How does a binder grip a surface that is part helix and part loop, with greasy side chains lying beside charged ones? It must cover the nonpolar patches without stranding a charge away from water, and find partners for exposed backbone. That is the problem posed by this site on an ArsR family transcriptional regulator from Betaproteobacteria, whose sequence here may be one domain of the protein.

Target: MSTSCCDPQAPIEVPALSEEQIALMCKALGHPARLRLFKHLAQFGQCYFGSLADILPLAPSTISKHVTILREAGLISGASDEQRMCYCVERERFALLQLALGGI

Starting nanobody: QVKLQESGGGLVQPGGSLRLSCASSVPVSSIYRMGWYRQAPGKQRELVAGIYDSGSTKYADSVKGRFTISRDDAKNTVFLQMNSLTTEDTAVYYCNALLRRGNRVGSYWGQGTQVTVSS

All structures and binding effects described here come from computation, and none has been measured. Residues are numbered sequentially along each chain, not by an antibody scheme.

At the start, the nanobody's third binding loop, CDR3, runs along target residues 11 to 16 and meets the helical surface from Arg91 to Leu99, which CDR1 also reaches. The framework lies against target residues 43 to 49. Each design alters the best design so far and is compared with it.

## Design 1: position 98

Problem: What does Leu98→Arg do in CDR3?

Solution: It is predicted to weaken binding. The leucine only grazes target Arg91, Glu92 and Ala95, and with arginine the model cannot place the binder reliably. A long, charged side chain may fit poorly here.

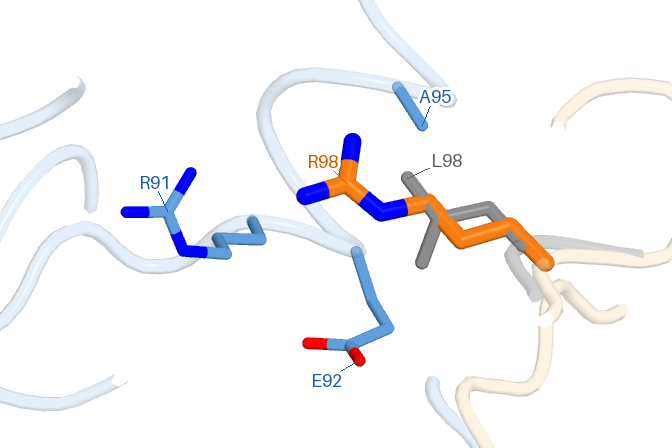
Leu98→Arg beside target Arg91, Glu92 and Ala95, with the old side chain gray, the new one orange and target residues blue. These views use one predicted model apiece and draw its polar contacts as dashes; some don't hold up in repeat predictions, and the text doesn't count them.

## Design 2: positions 32 and 100

Problem: How does Tyr32→Phe/Arg100→Gly, spanning CDR1 and CDR3, fare?

Solution: Computed binding goes down sharply. Tyr32 lies against target Ala95, Gln98 and Leu99 and hydrogen-bonds to Gln98, while Arg100 also covers Leu99. The variant loses a hydroxyl and a whole side chain, and its docking is uncertain. Either loss could be responsible.

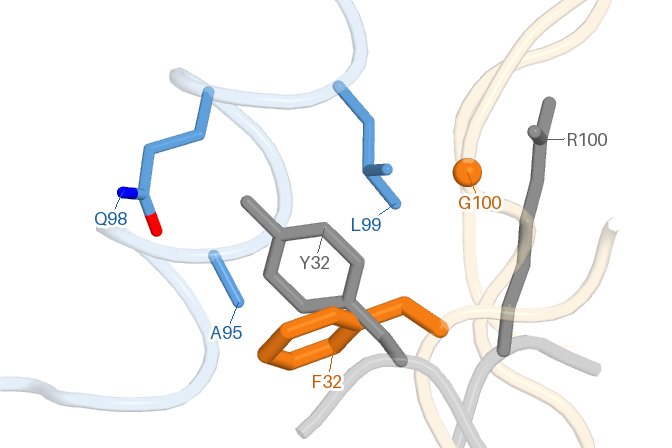
Tyr32→Phe/Arg100→Gly with target Ala95, Gln98 and Leu99.

## Design 3: position 52

Problem: What follows from Tyr52→Phe in CDR2?

Solution: The substitution is predicted to be harmless. Tyrosine just brushes target Gln98, and phenylalanine keeps no lasting contact, suggesting a peripheral position. Binder Tyr37 gains a hydrogen bond to target Arg91, but the design ranks about the same and is not kept.

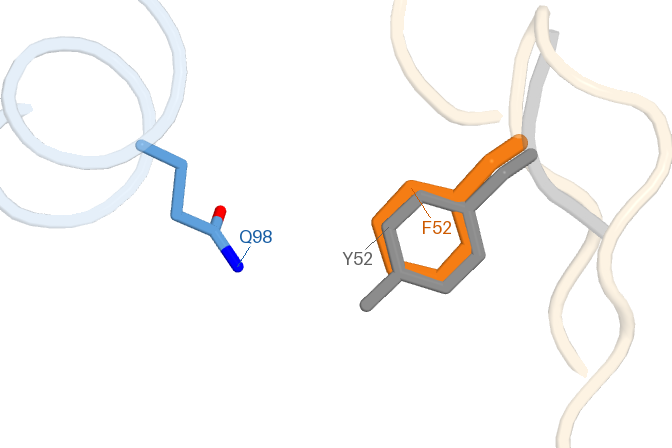
Tyr52→Phe near target Gln98.

## Design 4: position 98

Problem: How does CDR3 respond to Leu98→Val?

Solution: The design ranks worse. Valine is nonpolar like leucine, but shorter and branched nearer the backbone, and no dependable complex emerges. Leucine's faint contacts with target Arg91, Glu92 and Ala95 hardly explain this; perhaps it supports the loop's shape.

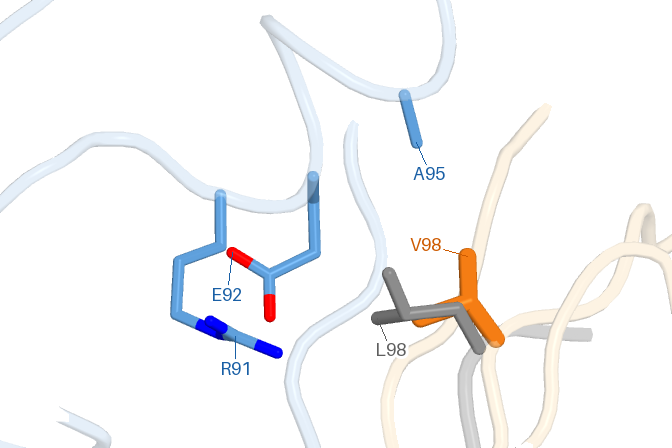
Leu98→Val beside target Arg91, Glu92 and Ala95.

## Design 5: positions 32 and 105

Problem: What is the effect of Tyr32→Leu/Val105→His?

Solution: This variant is less likely to bind, by the model. Val105 pairs its backbone with target Val14 and nestles against Glu92, Ala95 and Leu96. Histidine brings polarity to that largely greasy spot, while leucine removes the ring and hydroxyl at binder position 32. The arrangement becomes uncertain, and the two effects cannot be separated.

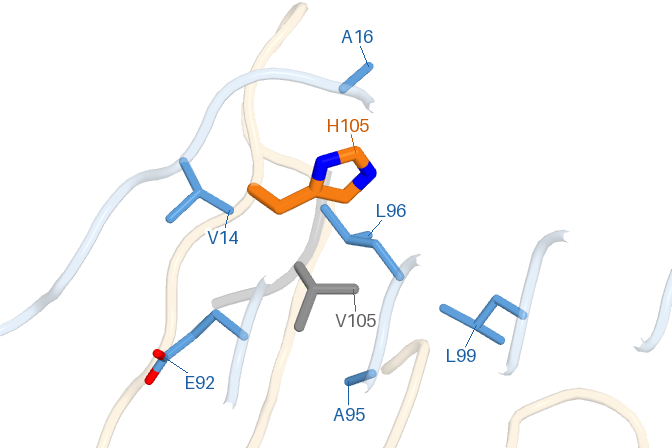
Val105→His among target Val14, Glu92, Ala95 and Leu96.

## Design 6: positions 100 and 104

Problem: What happens with Arg100→Lys/Arg104→Lys in CDR3?

Solution: Computed binding holds level, and the pair is not adopted. Lys100 still rests on target Leu99, and Lys104 on Val14 and Pro15. These contacts probably use the hydrocarbon stalk that both amino acids share.

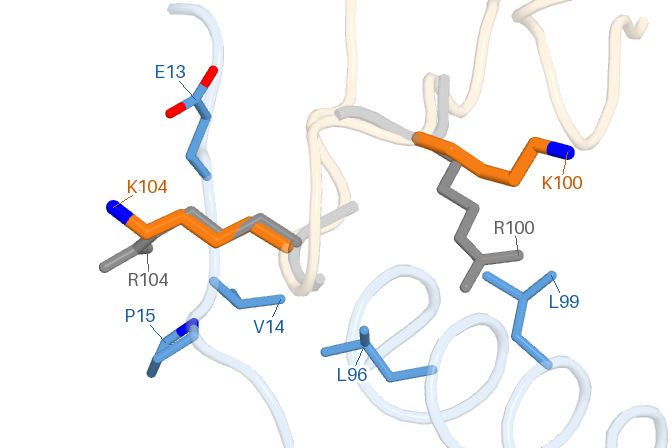
Arg100→Lys/Arg104→Lys with target Val14, Pro15 and Leu99.

## Design 7: position 107

Problem: How does Ser107→Tyr in CDR3 affect the design?

Solution: It is predicted to be harmful. Serine hydrogen-bonds to target Glu92 and pairs its backbone with Ile12, bridging helix and loop. With tyrosine the binder finds no convincing placement, plausibly because the hydroxyl now sits at the far end of a bulky ring.

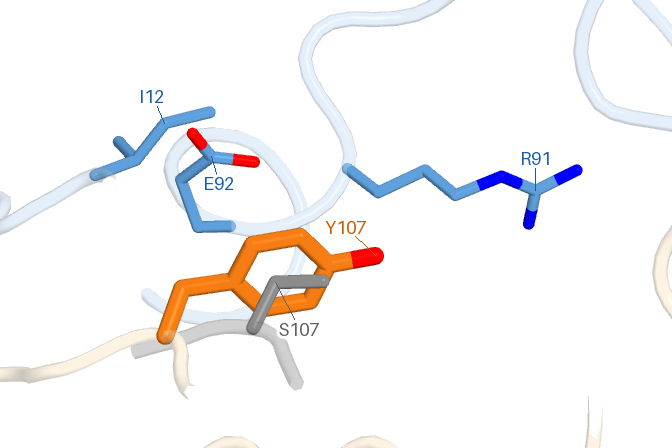
Ser107→Tyr near target Ile12, Arg91 and Glu92.

## Design 8: positions 103 and 107

Problem: Where does Asn103→Arg/Ser107→Ala rank?

Solution: It ranks worse, with an uncertain complex. Asn103 touches target Ala16, and arginine adds length and positive charge there. Alanine cannot make serine's side-chain hydrogen bond to target Glu92. Either substitution may contribute.

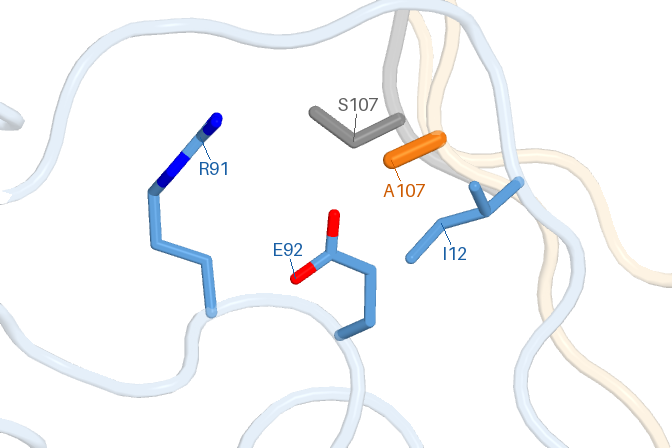
Ser107→Ala near target Ile12, Arg91 and Glu92.

## Design 9: positions 100 and 105

Problem: What comes of Arg100→Trp/Val105→Trp?

Solution: Predicted binding is about unchanged, though the binder docks differently. Position 100 moves from target Leu99 to Phe94. Trp105 gives up the backbone pairing with target Val14, lies against Arg91, Phe94, Ala95 and Gln98, and makes a backbone hydrogen bond to Gln98. The new contacts seem only to offset the lost ones, and the starting design stays.

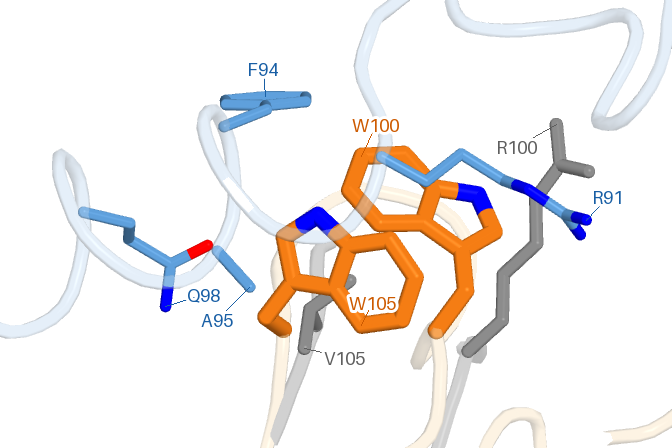
Arg100→Trp/Val105→Trp with target Arg91, Phe94, Ala95 and Gln98, the old binder overlaid on the new pose.

## Design 10: position 96

Problem: What does Asn96→Tyr do at the base of CDR3?

Solution: It is predicted to strengthen binding. Asparagine hydrogen-bonds to target Arg91, whereas tyrosine lies against it. An aromatic face suits arginine's flat, charged tip and hydrocarbon stalk, and may be worth more than a hydrogen bond that water could supply. This becomes the best design so far.

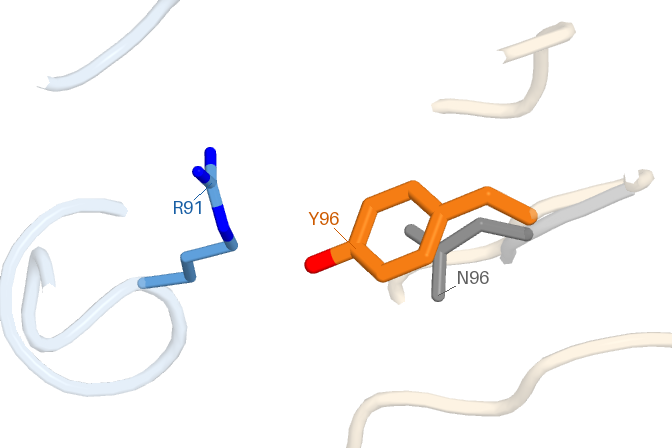
Asn96→Tyr beside target Arg91.

## Design 11: positions 107 and 108

Problem: How does Ser107→Ala/Tyr108→Val fare in CDR3?

Solution: By the model, it is much less likely to bind, and its position on the target is unresolved. The pair removes the hydroxyl that bonds to target Glu92 and the ring that covers Pro11. Every replacement of Ser107 so far accompanies a decline, though alanine has not been tested alone.

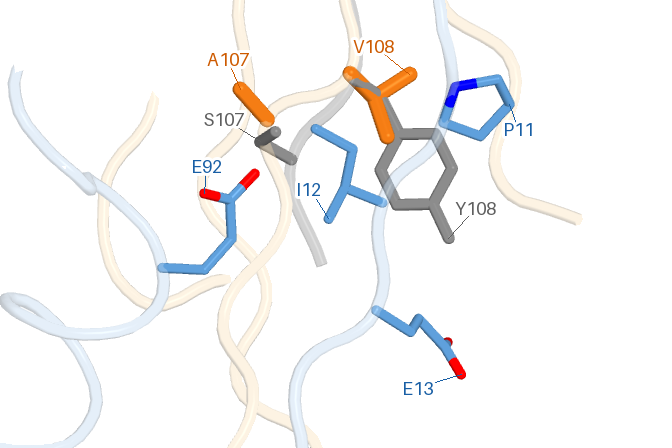
Ser107→Ala/Tyr108→Val with target Pro11, Ile12, Glu13 and Glu92, the variant overlaid on the earlier pose.

## Design 12: position 98

Problem: What follows from Leu98→Gly?

Solution: The design ranks far worse and has no reliable docking. Leucine's touch on target Arg91, Glu92 and Ala95 is light, yet arginine, valine and glycine all do worse. Its size and shape may help organize CDR3, which glycine would leave more flexible.

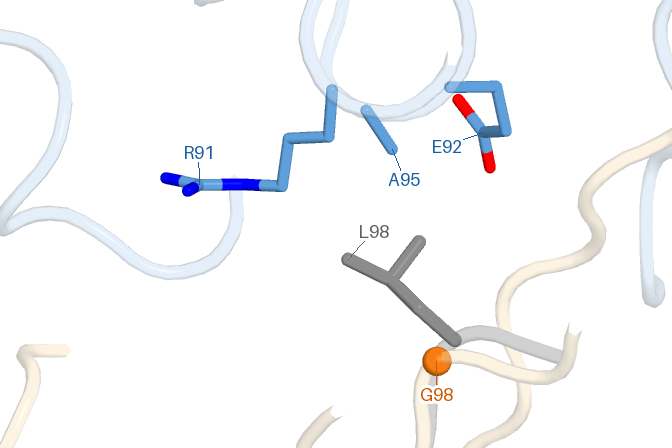
Leu98→Gly beside target Arg91, Glu92 and Ala95.

## Design 13: position 105

Problem: What is the effect of Val105→Met?

Solution: Computed binding goes up. In the best design so far, valine touches target Glu92 and Leu96. Methionine keeps both, preserves the backbone pairing with Val14, and also reaches Ala95. Its longer, flexible, nonpolar chain probably fills this space better. Met105 is carried forward with Tyr96.

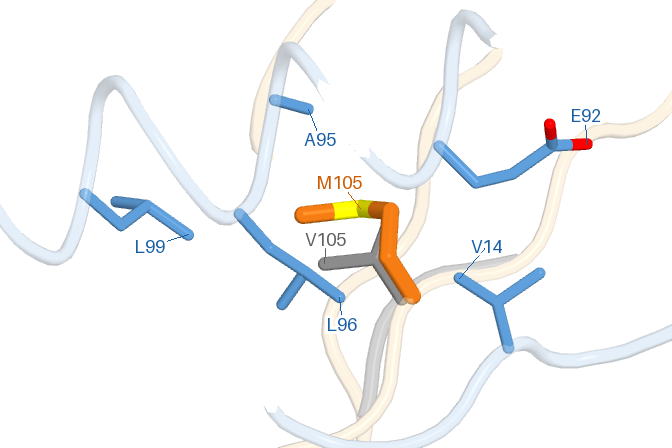
Val105→Met among target Val14, Glu92, Ala95, Leu96 and Leu99.

## Design 14: position 32

Problem: What does Tyr32→Phe do on its own?

Solution: Here it is predicted to weaken binding. Tyrosine covers target Ala95 and Leu99 and hydrogen-bonds to Gln98. Phenylalanine lacks that bond and meets Glu92 and Ala95 as the binder shifts. The hydroxyl may help hold this particular design in place.

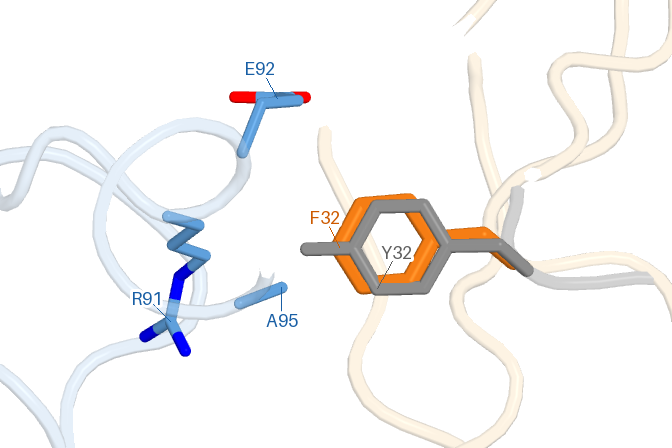
Tyr32→Phe with target Arg91, Glu92 and Ala95, the old binder overlaid on the new pose.

## Design 15: position 106

Problem: How does CDR3 respond to Gly106→Ser?

Solution: The substitution is predicted to be very harmful. Glycine skims target Ile12, Glu13 and Glu92; serine skims only Glu13, in an altered docking. Between two residues that grip the target, there may be no room for a side chain, or the backbone may need glycine's freedom.

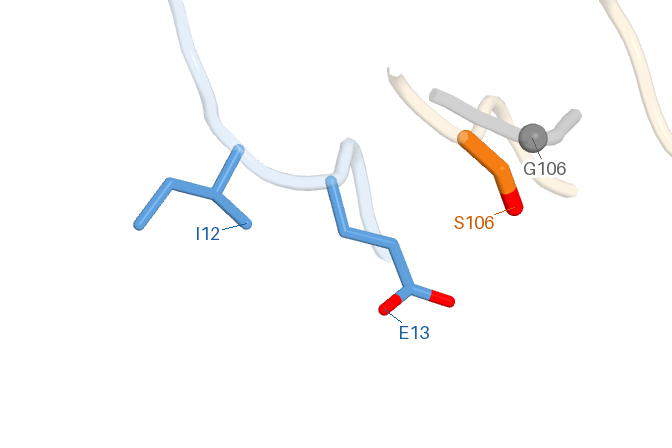
Gly106→Ser near target Ile12 and Glu13, the old binder overlaid on the new pose.

## Design 16: positions 33 and 103

Problem: What happens with Arg33→Glu/Asn103→Asp, in CDR1 and CDR3?

Solution: The design is more likely to bind, by the model, and both substitutions are kept. Neither side chain at position 33 holds a steady target contact. Asp103 still touches target Ala16 but loses asparagine's backbone pairing with it. Binder Ser107 regains its backbone bond to target Ile12, while binder Arg45 loses its packing against Gly45 and Arg104 its bond to the Glu13 backbone.

These exchanges do not clearly explain the gain. Arg33 lies near target Arg91 in the starting design, so relief of charge repulsion is possible, but neither substitution is tested alone.

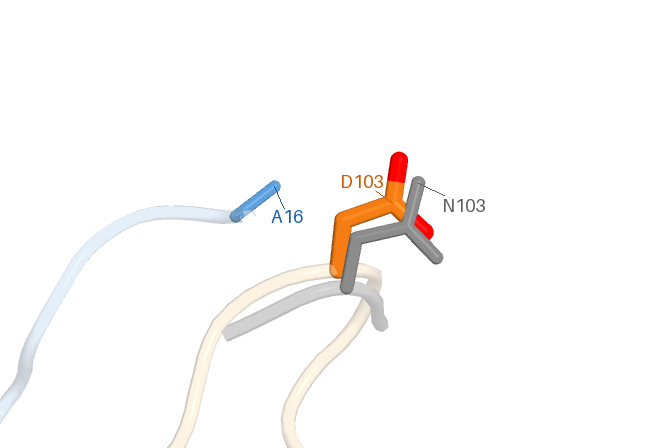
Asn103→Asp beside target Ala16.

## Design 17: position 32

Problem: What does Tyr32→Phe do now that Glu33 and Asp103 are present?

Solution: This time it is predicted to be harmless. The ring stays against target Ala95, Gln98 and Leu99 without the hydrogen bond. Binder Arg45 gains contact with target Gln46, and Arg104 bonds to the Glu13 backbone again. The hydroxyl's value evidently depends on the rest of the design. With no gain, Tyr32 stays.

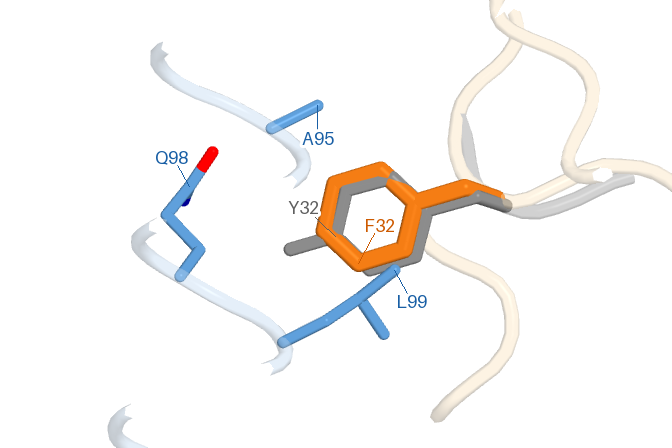
Tyr32→Phe against target Ala95, Gln98 and Leu99.

## Design 18: position 106

Problem: Where does Gly106→Pro rank?

Solution: It ranks far worse, and the model settles on no clear complex. Proline adds bulk and restricts the backbone where glycine slips past target Ile12, Glu13 and Glu92. As with serine, crowding or a disturbed loop shape could be the cause.

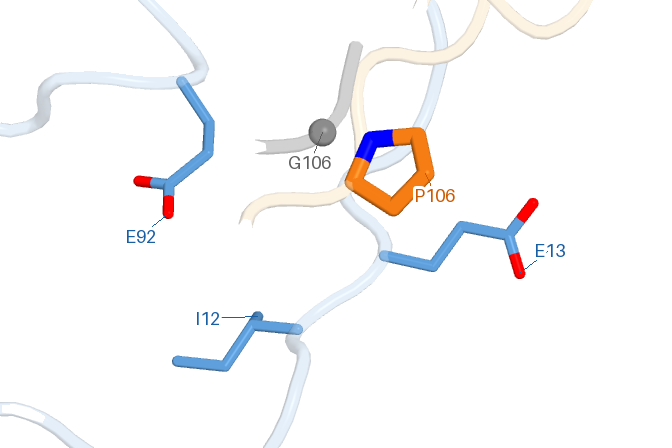
Gly106→Pro near target Ile12, Glu13 and Glu92.

## Design 19: position 101

Problem: What comes of Arg101→Lys in CDR3?

Solution: Computed binding stays about the same, so arginine is retained. Lysine preserves the salt bridge to target Glu13, suggesting that either positive group serves. Binder Arg45 also picks up a contact with target Gln46.

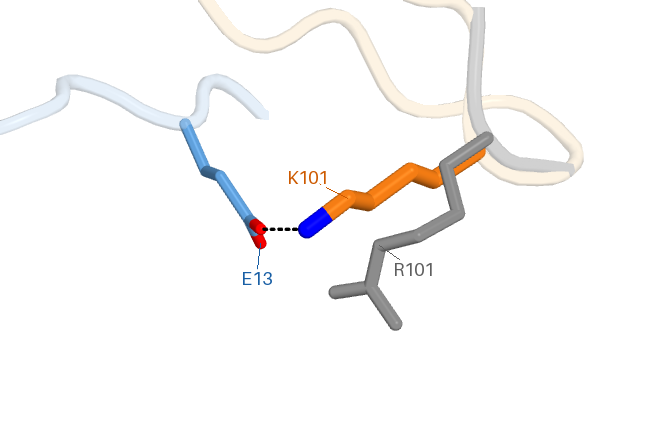
Arg101→Lys beside target Glu13.

## What the target wants

The best overall is design 16, carrying Arg33→Glu/Asn96→Tyr/Asn103→Asp/Val105→Met. It ranks far better than the start, and its predicted interface is moderately confident.

Final nanobody: QVKLQESGGGLVQPGGSLRLSCASSVPVSSIYEMGWYRQAPGKQRELVAGIYDSGSTKYADSVKGRFTISRDDAKNTVFLQMNSLTTEDTAVYYCYALLRRGDRMGSYWGQGTQVTVSS

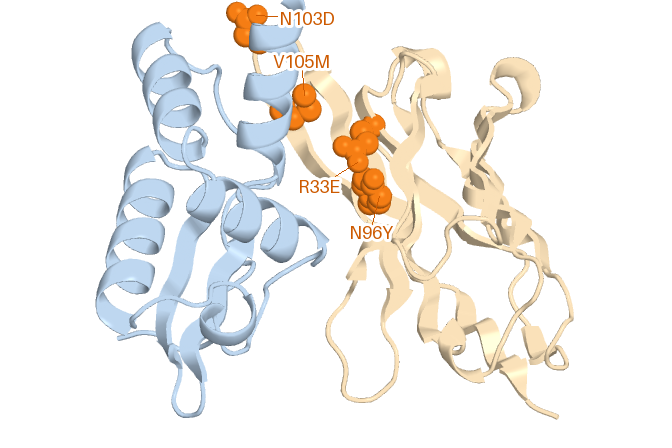
The final complex, with the target pale blue, the binder pale orange and the side chains changed from the start as orange spheres.

The predictions favor a CDR3 that pairs its backbone with target Ile12 and Val14 while covering the neighboring helix. In the binder, they favor flexible, nonpolar methionine at 105, glycine at 106, a small hydrogen-bonding serine at 107, and leucine at 98. Tyrosine is preferred to asparagine at 96, although its contact with target Arg91 is not evident in the final model.

An aromatic ring at binder position 32 covers target Ala95, Gln98 and Leu99, with tyrosine the more dependable choice. Arginine or lysine serves at 100 and 104, and at 101 opposite target Glu13. Acidic residues at 33 and 103 are favored as a pair. Framework residues 37, 44 to 47 and 109 hold target residues 43 to 49, but their side chains go untested.

The predictions argue against replacing binder Leu98 with something smaller or charged, giving position 106 a side chain, putting bulk at 107, or trimming 107 and 108 together. Even residues that scarcely meet the target can matter greatly to computed binding.